Researcher: The target is the transcriptional regulator MraZ from an Alphaproteobacteria bacterium.

Target sequence: MALFLSTSINKIDSKGRVSVPAGWRTAIAEQGVDITSASNASRHGIFVYPSLEGATIEGGGAAWRDSIGIMLEEFDPFTQERALLNDAIFGRSEFLSFDGEGRVIPSQTLLDHAGIDKEICFVGLGERFQIWEPKAYTATRTDVQRSEAAKLLQGLTSPAKIKRGDTQ

Starting minibinder: SKRKIELTERQIDILAIFLSGFYYDENGDYILNENSPLMRALKEYMDPESYEKLAERLAEKIKARAAQ

Computed backbone of the complex, before any changes:
Amino acid sequence: MALFLSTSINKIDSKGRVSVPAGWRTAIAEQGVDITSASNASRHGIFVYPSLEGATIEGGGAAWRDSIGIMLEEFDPFTQERALLNDAIFGRSEFLSFDGEGRVIPSQTLLDHAGIDKEICFVGLGERFQIWEPKAYTATRTDVQRSEAAKLLQGLTSPAKIKRGDTQ
Amino acid sequence: SKRKIELTERQIDILAIFLSGFYYDENGDYILNENSPLMRALKEYMDPESYEKLAERLAEKIKARAAQ
């Protein structure tokens, strides 16, 4: 399965458009054909929703969207917990189609949730990705390293939880 | 009003997927953010005893996931 790799920052232009990394557009195309989009690259896009945990946007391609649907089937139909999850994820989700230049236009609701103004940080997480306000992303990485500083007299420096012997 | 709810371990595993983000304690272990949108909504919906049991299990699952 093609993966969402790397972290990058792109500017939002005056019309609200932002380029999605080219490698990610390829990964989306390879995750399978959305039967409604018919494999036309100009009609592909990203599935995104506001994080249930914090001030980020979560997302992926069709495979990630379908995985969420399968996971939510573990909750009984017509229960409030399933309705809450459907609303929080699918009800607040957006499909952002690529234009001919590989750009998307996130809604103001999504941008407000993430505190995004002029730049978007795209964070690859393998089968899915996150979208961050760039300073918030940097601050989160910095806080993890500072929290480790008093403990890291042993020389462990990676914020990705790399311990001696844990690196794969 | 608030309801007595018991979720299965599988359902709690699924909730943990949406809560395994970037919240860390001073030891570098992932922790449950009880102020997250999901946890605030659950707290409003569930009776206090059910909520506390769920939050405890979620915190355990999130920490165990970070240890892998």

Modeller: All structures and outcomes here are computed predictions, not measurements.

Researcher: What happens with tryptophan in place of the binder's Ile14 and aspartate in place of Asn27?

Modeller: Ile14, in the first helix, rests against target Met71, Glu74 and Phe75, while the loop backbone at Asn27 hydrogen-bonds to target Lys151. The mutant ranks far lower than its parent and cannot be placed reliably. The indole may be too bulky, though either edit could be responsible.

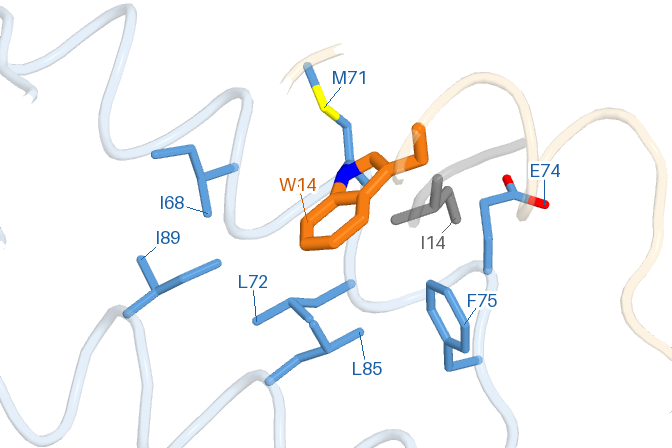
Tryptophan in place of Ile14 near target Met71, Glu74 and Phe75, with the old side chain gray, the new one orange and target residues blue. Throughout, dashed lines are the polar contacts of just the one model drawn; the description keeps to bonds found in a majority of the models.

Researcher: And isoleucine in place of Tyr30, with lysine in place of Tyr45?

Modeller: Tyr30 has no consistent contact; Tyr45, in the second helix, touches target Gln80 and hydrogen-bonds to Glu81. This scores about level with the parent, which stays. Lys45 only grazes target Gln80 and Leu84, but new hydrogen bonds from binder Ser20 to target Glu53 may compensate.

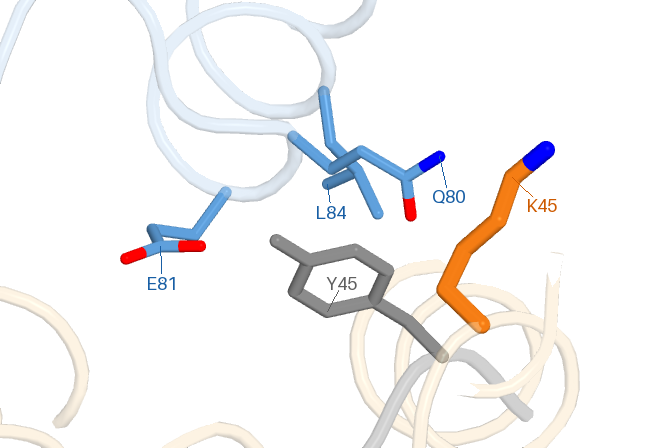
Lysine in place of Tyr45, beside target Gln80, Glu81 and Leu84.

Researcher: What about leucine in place of Gln11 and tyrosine in place of Asn33?

Modeller: Gln11 lies against target Glu74 and Phe75 and hydrogen-bonds to the Glu74 backbone; Asn33 bonds to the backbone of target Glu53. The pair is computed to be strongly unfavorable, with no dependable binding arrangement. Losing amides that pair with the target's backbone is a plausible cause.

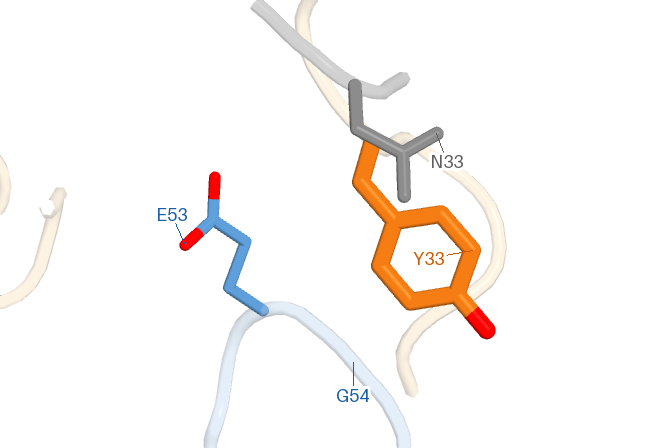
Tyrosine in place of Asn33, overlaid on the parent's pose near target Glu53 and Gly54.

Researcher: Glutamine in place of Ser20 and methionine in place of Phe22?

Modeller: Both sit in the binder's central loop, where Ser20 brushes target Glu53 and Phe22 meets target Gln130, Trp132 and Thr140. The mutant ranks about even and is not kept. Met22 retains target Trp132, adds Glu53, Gly54 and Thr56, and makes a backbone hydrogen bond to Glu53. Binder Asn33 loses its own bond there, so gains and losses may cancel.

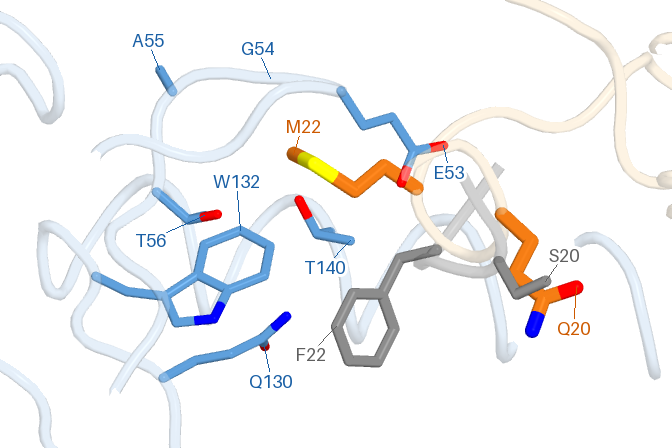
Methionine in place of Phe22 and glutamine in place of Ser20, with target Glu53, Thr56 and Trp132.

Researcher: How does tyrosine in place of Phe22 fare with lysine in place of Tyr45?

Modeller: The old rings touch the target around Trp132 and Glu81, respectively. The score is essentially unchanged, so the parent remains. The binder shifts: Tyr22 meets target Trp132 and Thr140, Lys45 meets target Leu84, and binder Glu34 and Glu52 form salt bridges with target Arg164. These extra charge pairs bring no evident net gain.

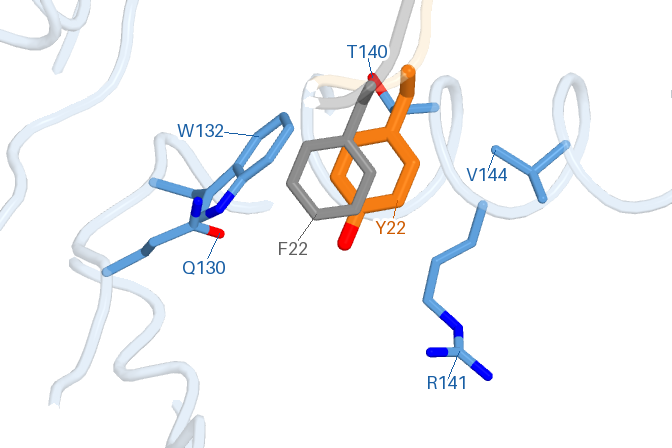
Tyrosine in place of Phe22, near target Gln130, Trp132 and Thr140.

Researcher: Glutamate in place of Ile14, with arginine in place of Asn33?

Modeller: Ile14 covers target Met71, Glu74 and Phe75, and Asn33 bonds to target Glu53. This mutant is far inferior by the score, and its placement is uncertain. A carboxylate probably suits neither the greasy patch nor Glu74, although the arginine's effect cannot be separated.

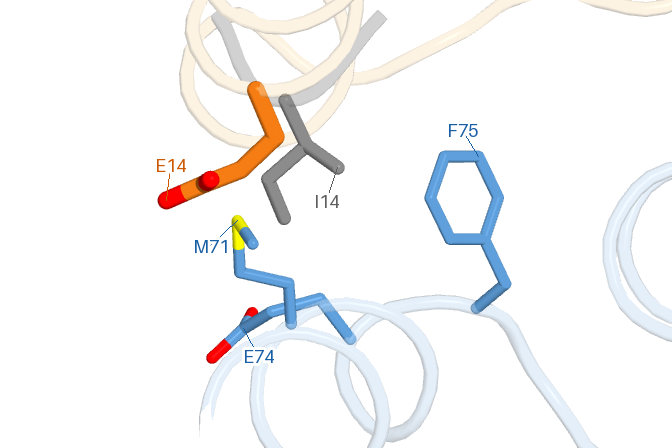
Glutamate in place of Ile14, overlaid on the parent's pose beside target Met71, Glu74 and Phe75.

Researcher: What of glutamate in place of Arg10 and arginine in place of Leu19?

Modeller: These first-helix residues lean on target Glu74 and Glu53, respectively. The mutant scores far below the parent, without a trustworthy pose. Repulsion between the new glutamate and target Glu74 could contribute, as could losing the leucine's packing.

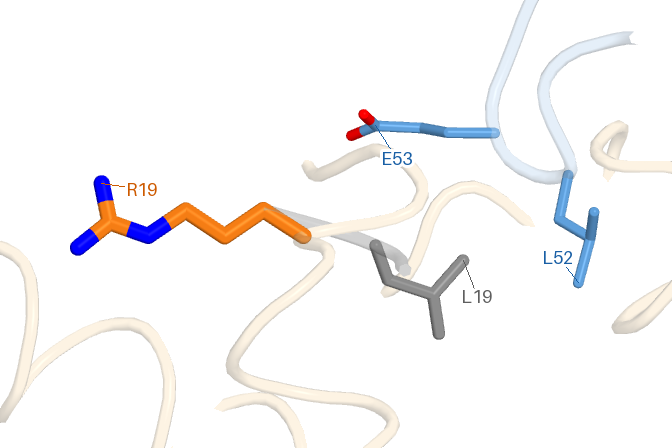
Arginine in place of Leu19, overlaid on the parent's pose near target Leu52 and Glu53.

Researcher: Leucine in place of Gln11, now with aspartate in place of Glu26?

Modeller: Gln11 bonds to the backbone of target Glu74, whereas Glu26 hardly reaches target Ser147. The result ranks much lower, with no reliable placement. Both Leu11 mutants fare badly, which suggests that the glutamine's hydrogen bond matters, since leucine's side chain cannot make one.

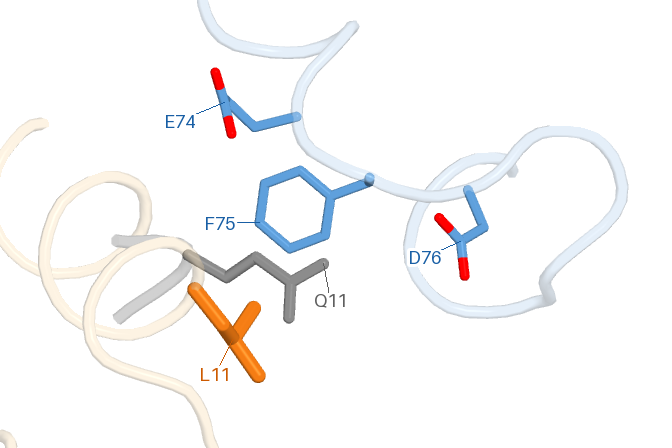
Leucine in place of Gln11, overlaid on the parent's pose by target Glu74, Phe75 and Asp76.

Researcher: And tyrosine in place of Ile17, with glutamine in place of Phe22?

Modeller: Ile17, in the first helix, touches target Met71; Phe22 touches target Gln130, Trp132 and Thr140. The mutant is computed to be favorable and becomes the parent. Tyr17 keeps target Met71 and hydrogen-bonds to Trp64. Gln22 lies against target Glu53 and Trp132, bonding to Thr56 and, through its own backbone, to Glu53. Adding polar bonds while retaining packing probably helps, but neither edit can take sole credit.

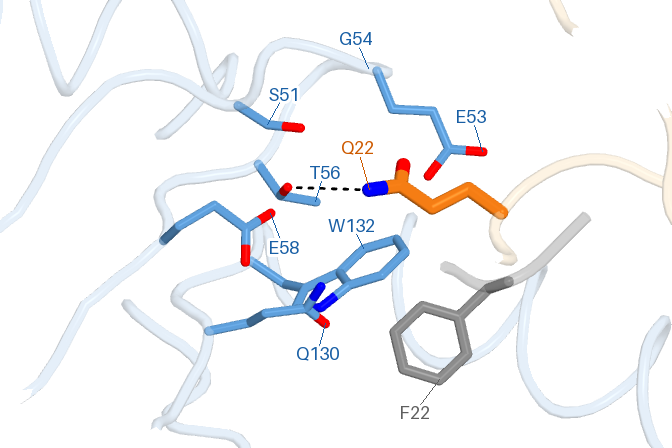
Glutamine in place of Phe22, among target Glu53, Thr56 and Trp132.

Researcher: Alanine in place of Phe18 and phenylalanine in place of Tyr30?

Modeller: Phe18 nestles among target Tyr49, Leu52, Ile68 and Ile89, while Tyr30 makes no lasting contact. This scores far below the new parent, and its docking is unresolved. The likelier cause is Ala18, whose methyl group would leave that hydrophobic pocket largely empty.

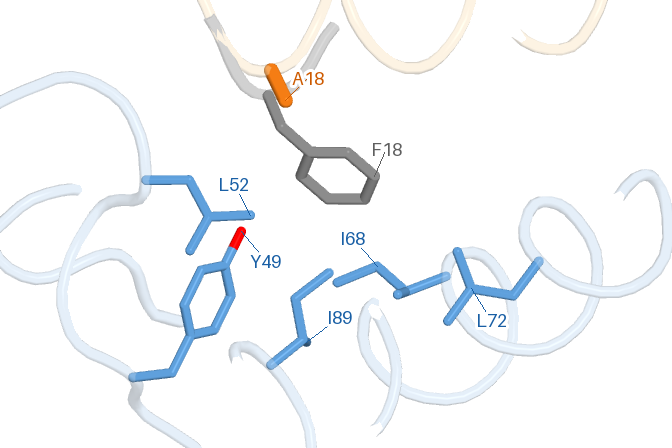
Alanine in place of Phe18, overlaid on the parent's pose among target Tyr49, Leu52, Ile68 and Ile89.

Researcher: How about tryptophan in place of Ile5 and asparagine in place of Leu42?

Modeller: Ile5, in the opening loop, skims target Glu81; Leu42, in the second helix, rests on target Leu84. The mutant ranks lower. Trp5 meets target Thr79 and Glu81, Asn42 scarcely reaches target Leu84, and the binder moves. The large ring or the weaker helix packing may unsettle the fit.

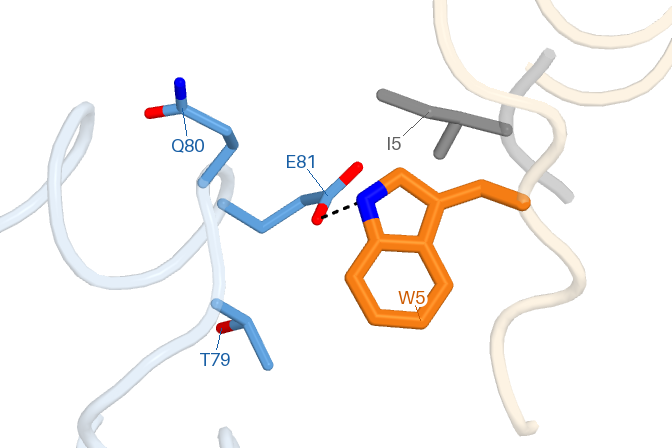
Tryptophan in place of Ile5, beside target Thr79, Gln80 and Glu81.

Researcher: Asparagine in place of Arg3, with histidine in place of Tyr24?

Modeller: These loop residues touch target Gln80 and Val144, respectively. The pair is computed to be roughly neutral and is not carried forward. Asn3 has no stable contact, while His24 still lies on target Val144, so a smaller ring seems sufficient there.

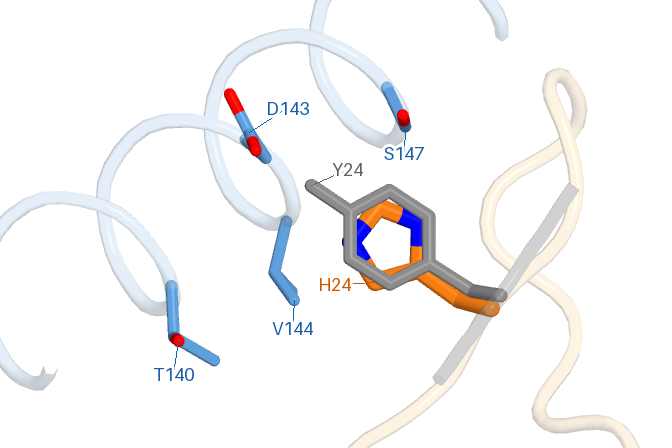
Histidine in place of Tyr24, near target Thr140, Val144 and Ser147.

Researcher: What follows from isoleucine in place of Gln22 and glutamate in place of Leu42?

Modeller: Gln22 engages target Glu53, Thr56 and Trp132, and Leu42 touches target Leu84. The mutant ranks alongside the parent, which is retained. Ile22 keeps those neighbors and the backbone bond but loses the hydrogen bond to target Thr56. Glu42 sits against the like-charged target Glu81. The contacts do not explain why this costs so little.

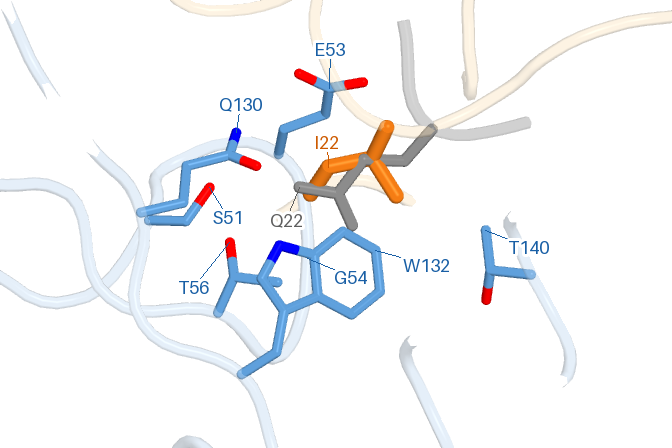
Isoleucine in place of Gln22, with target Glu53, Thr56 and Trp132.

Researcher: Phenylalanine in place of Leu7 and isoleucine in place of Tyr45?

Modeller: Leu7, just before the first helix, touches target Glu81. Tyr45 now lies on target Gln80 and Leu84 and bonds to the Glu81 backbone. The mutant is superior by the score and becomes the parent. Phe7 spans target Phe75 and Glu81, and Ile45 fits against target Gln80, Glu81 and Leu84. Binder Arg3 gains a hydrogen bond to target Gln80 and a salt bridge with Glu81, which binder Ile5 also meets, though binder Leu19 leaves target Glu53. Closer packing around this target helix may explain the joint gain.

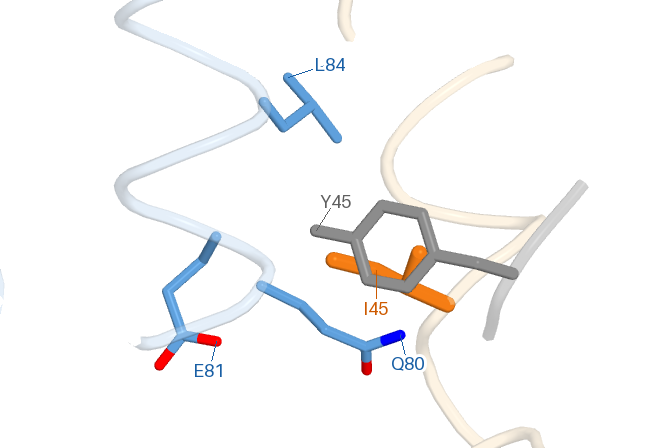
Isoleucine in place of Tyr45, beside target Gln80, Glu81 and Leu84.

Researcher: And asparagine in place of Ser20, with tyrosine in place of Leu42?

Modeller: The old residues only graze target Glu53 and Leu84, respectively. The mutant scores about the same and is set aside. Asn20 hydrogen-bonds to target Glu58 and Arg128; Tyr42 touches target Leu84 and bonds to the Glu81 backbone. Binder Gln22 loses a bond to target Ser51, which may offset part of the gain.

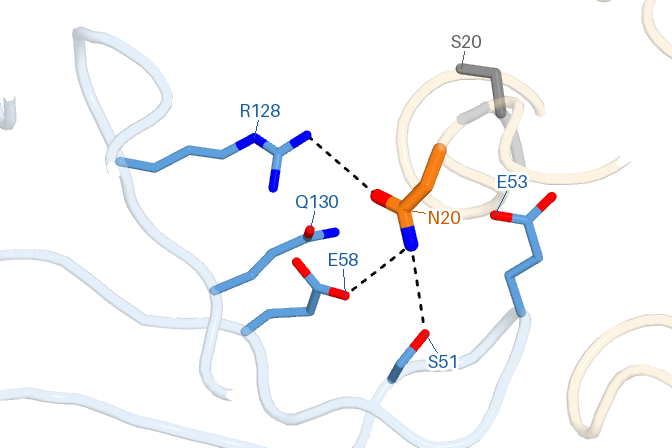
Asparagine in place of Ser20, near target Glu53, Glu58 and Arg128.

Researcher: Glutamate in place of Arg3 and lysine in place of Glu26?

Modeller: Arg3 bonds to target Gln80 and pairs with Glu81, while Glu26 brushes target Ser147. The ranking hardly moves, and the parent stays. Glu3 keeps the hydrogen bond without the salt bridge, and Lys26 remains peripheral, so neither original charge appears essential.

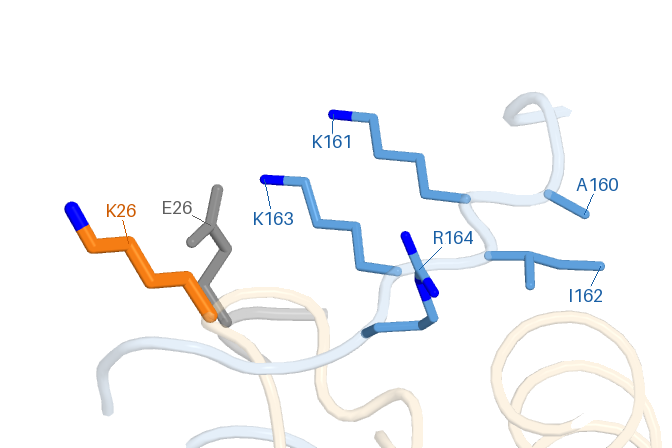
Lysine in place of Glu26, with target Lys161, Lys163 and Arg164.

Researcher: What about aspartate in place of Tyr17 and isoleucine in place of Ser36?

Modeller: Tyr17 engages target Trp64 and Met71; Ser36, just before the second helix, touches target Glu53. The pair is computed to be highly unfavorable, leaving no credible pose. A short, charged side chain may suit target Met71 poorly, or the branched isoleucine may crowd the loop.

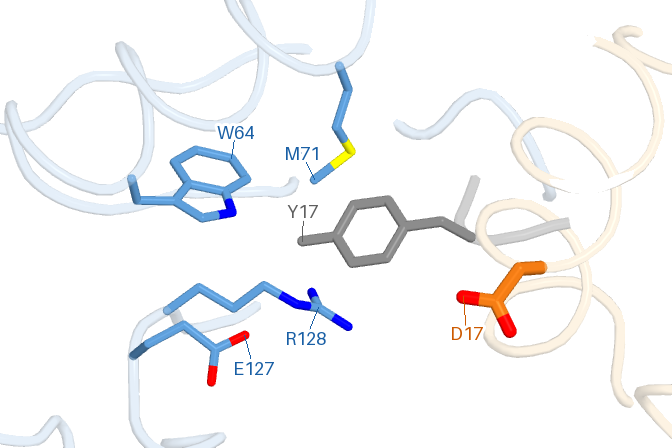
Aspartate in place of Tyr17, overlaid on the parent's pose near target Trp64 and Met71.

Researcher: Methionine in place of Tyr17, with alanine in place of Glu26?

Modeller: Tyr17 bonds to target Trp64 and rests on Met71, and Glu26 skims target Ser147. This mutant scores on a par with the parent and does not replace it. Met17 lies against both target Trp64 and Met71, suggesting that nonpolar packing can stand in for the hydrogen bond.

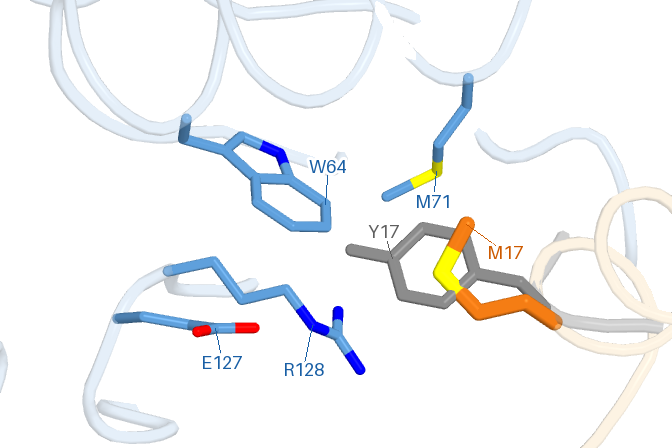
Methionine in place of Tyr17, beside target Trp64 and Met71.

Researcher: Tryptophan in place of Leu15 and asparagine in place of Ser36?

Modeller: Leu15, in the first helix, sits against target Phe75 and Leu85, and Ser36 against target Glu53. The mutant ranks far lower and has no convincing placement. Both edits add bulk, so crowding at either site is plausible.

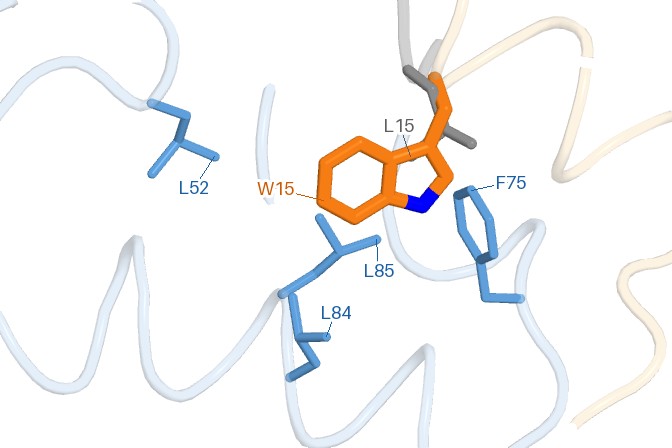
Tryptophan in place of Leu15, overlaid on the parent's pose near target Phe75 and Leu85.

Researcher: Which design is best overall?

Modeller: It carries phenylalanine in place of Leu7, tyrosine in place of Ile17, glutamine in place of Phe22 and isoleucine in place of Tyr45. It scores far above the start, with a confidently predicted interface.

Its sequence: SKRKIEFTERQIDILAYFLSGQYYDENGDYILNENSPLMRALKEIMDPESYEKLAERLAEKIKARAAQ

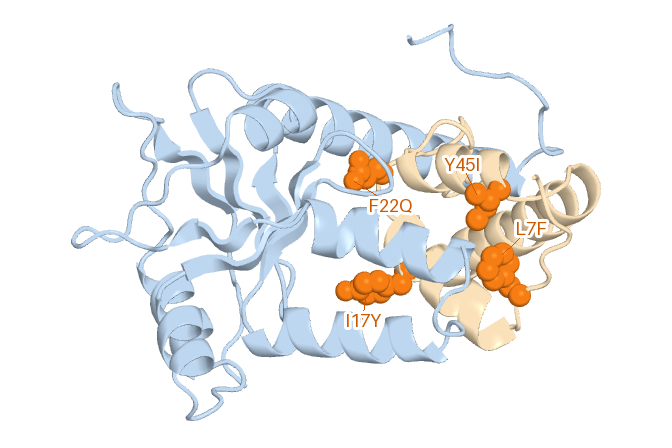
The whole final complex, with the target pale blue, the binder pale orange and side chains that differ from the start as orange spheres.

Researcher: What does this target want from a binder?

Modeller: The predictions favor a closely fitted hydrophobic face on the first helix: Ile14 against target Met71 and Phe75, Leu15 against target Phe75 and Leu85, and Phe18 in the pocket of target Tyr49, Leu52, Ile68 and Ile89. Beside them, Gln11 supplies an amide for the backbone of target Glu74. Binder Ser36, Pro37 and Leu38 hold the target loop at Leu52 and Glu53.

Around that core, they favor tyrosine or methionine at binder position 17, facing target Trp64 and Met71, and Phe7 together with Ile45 around target Glu81. Binder position 22 accepts varied side chains, all reaching target Trp132, and positions 3, 20 and 26 seem tolerant.

They disfavor mutants that put acidic residues at binder positions 10, 14 or 17, place tryptophan at 14 or 15, shrink Phe18, remove the Gln11 amide or enlarge Asn33 or Ser36. Because the edits come in pairs, each of these warnings is an inference. Extra hydrogen bonds and salt bridges at the rim do not reliably improve predicted binding.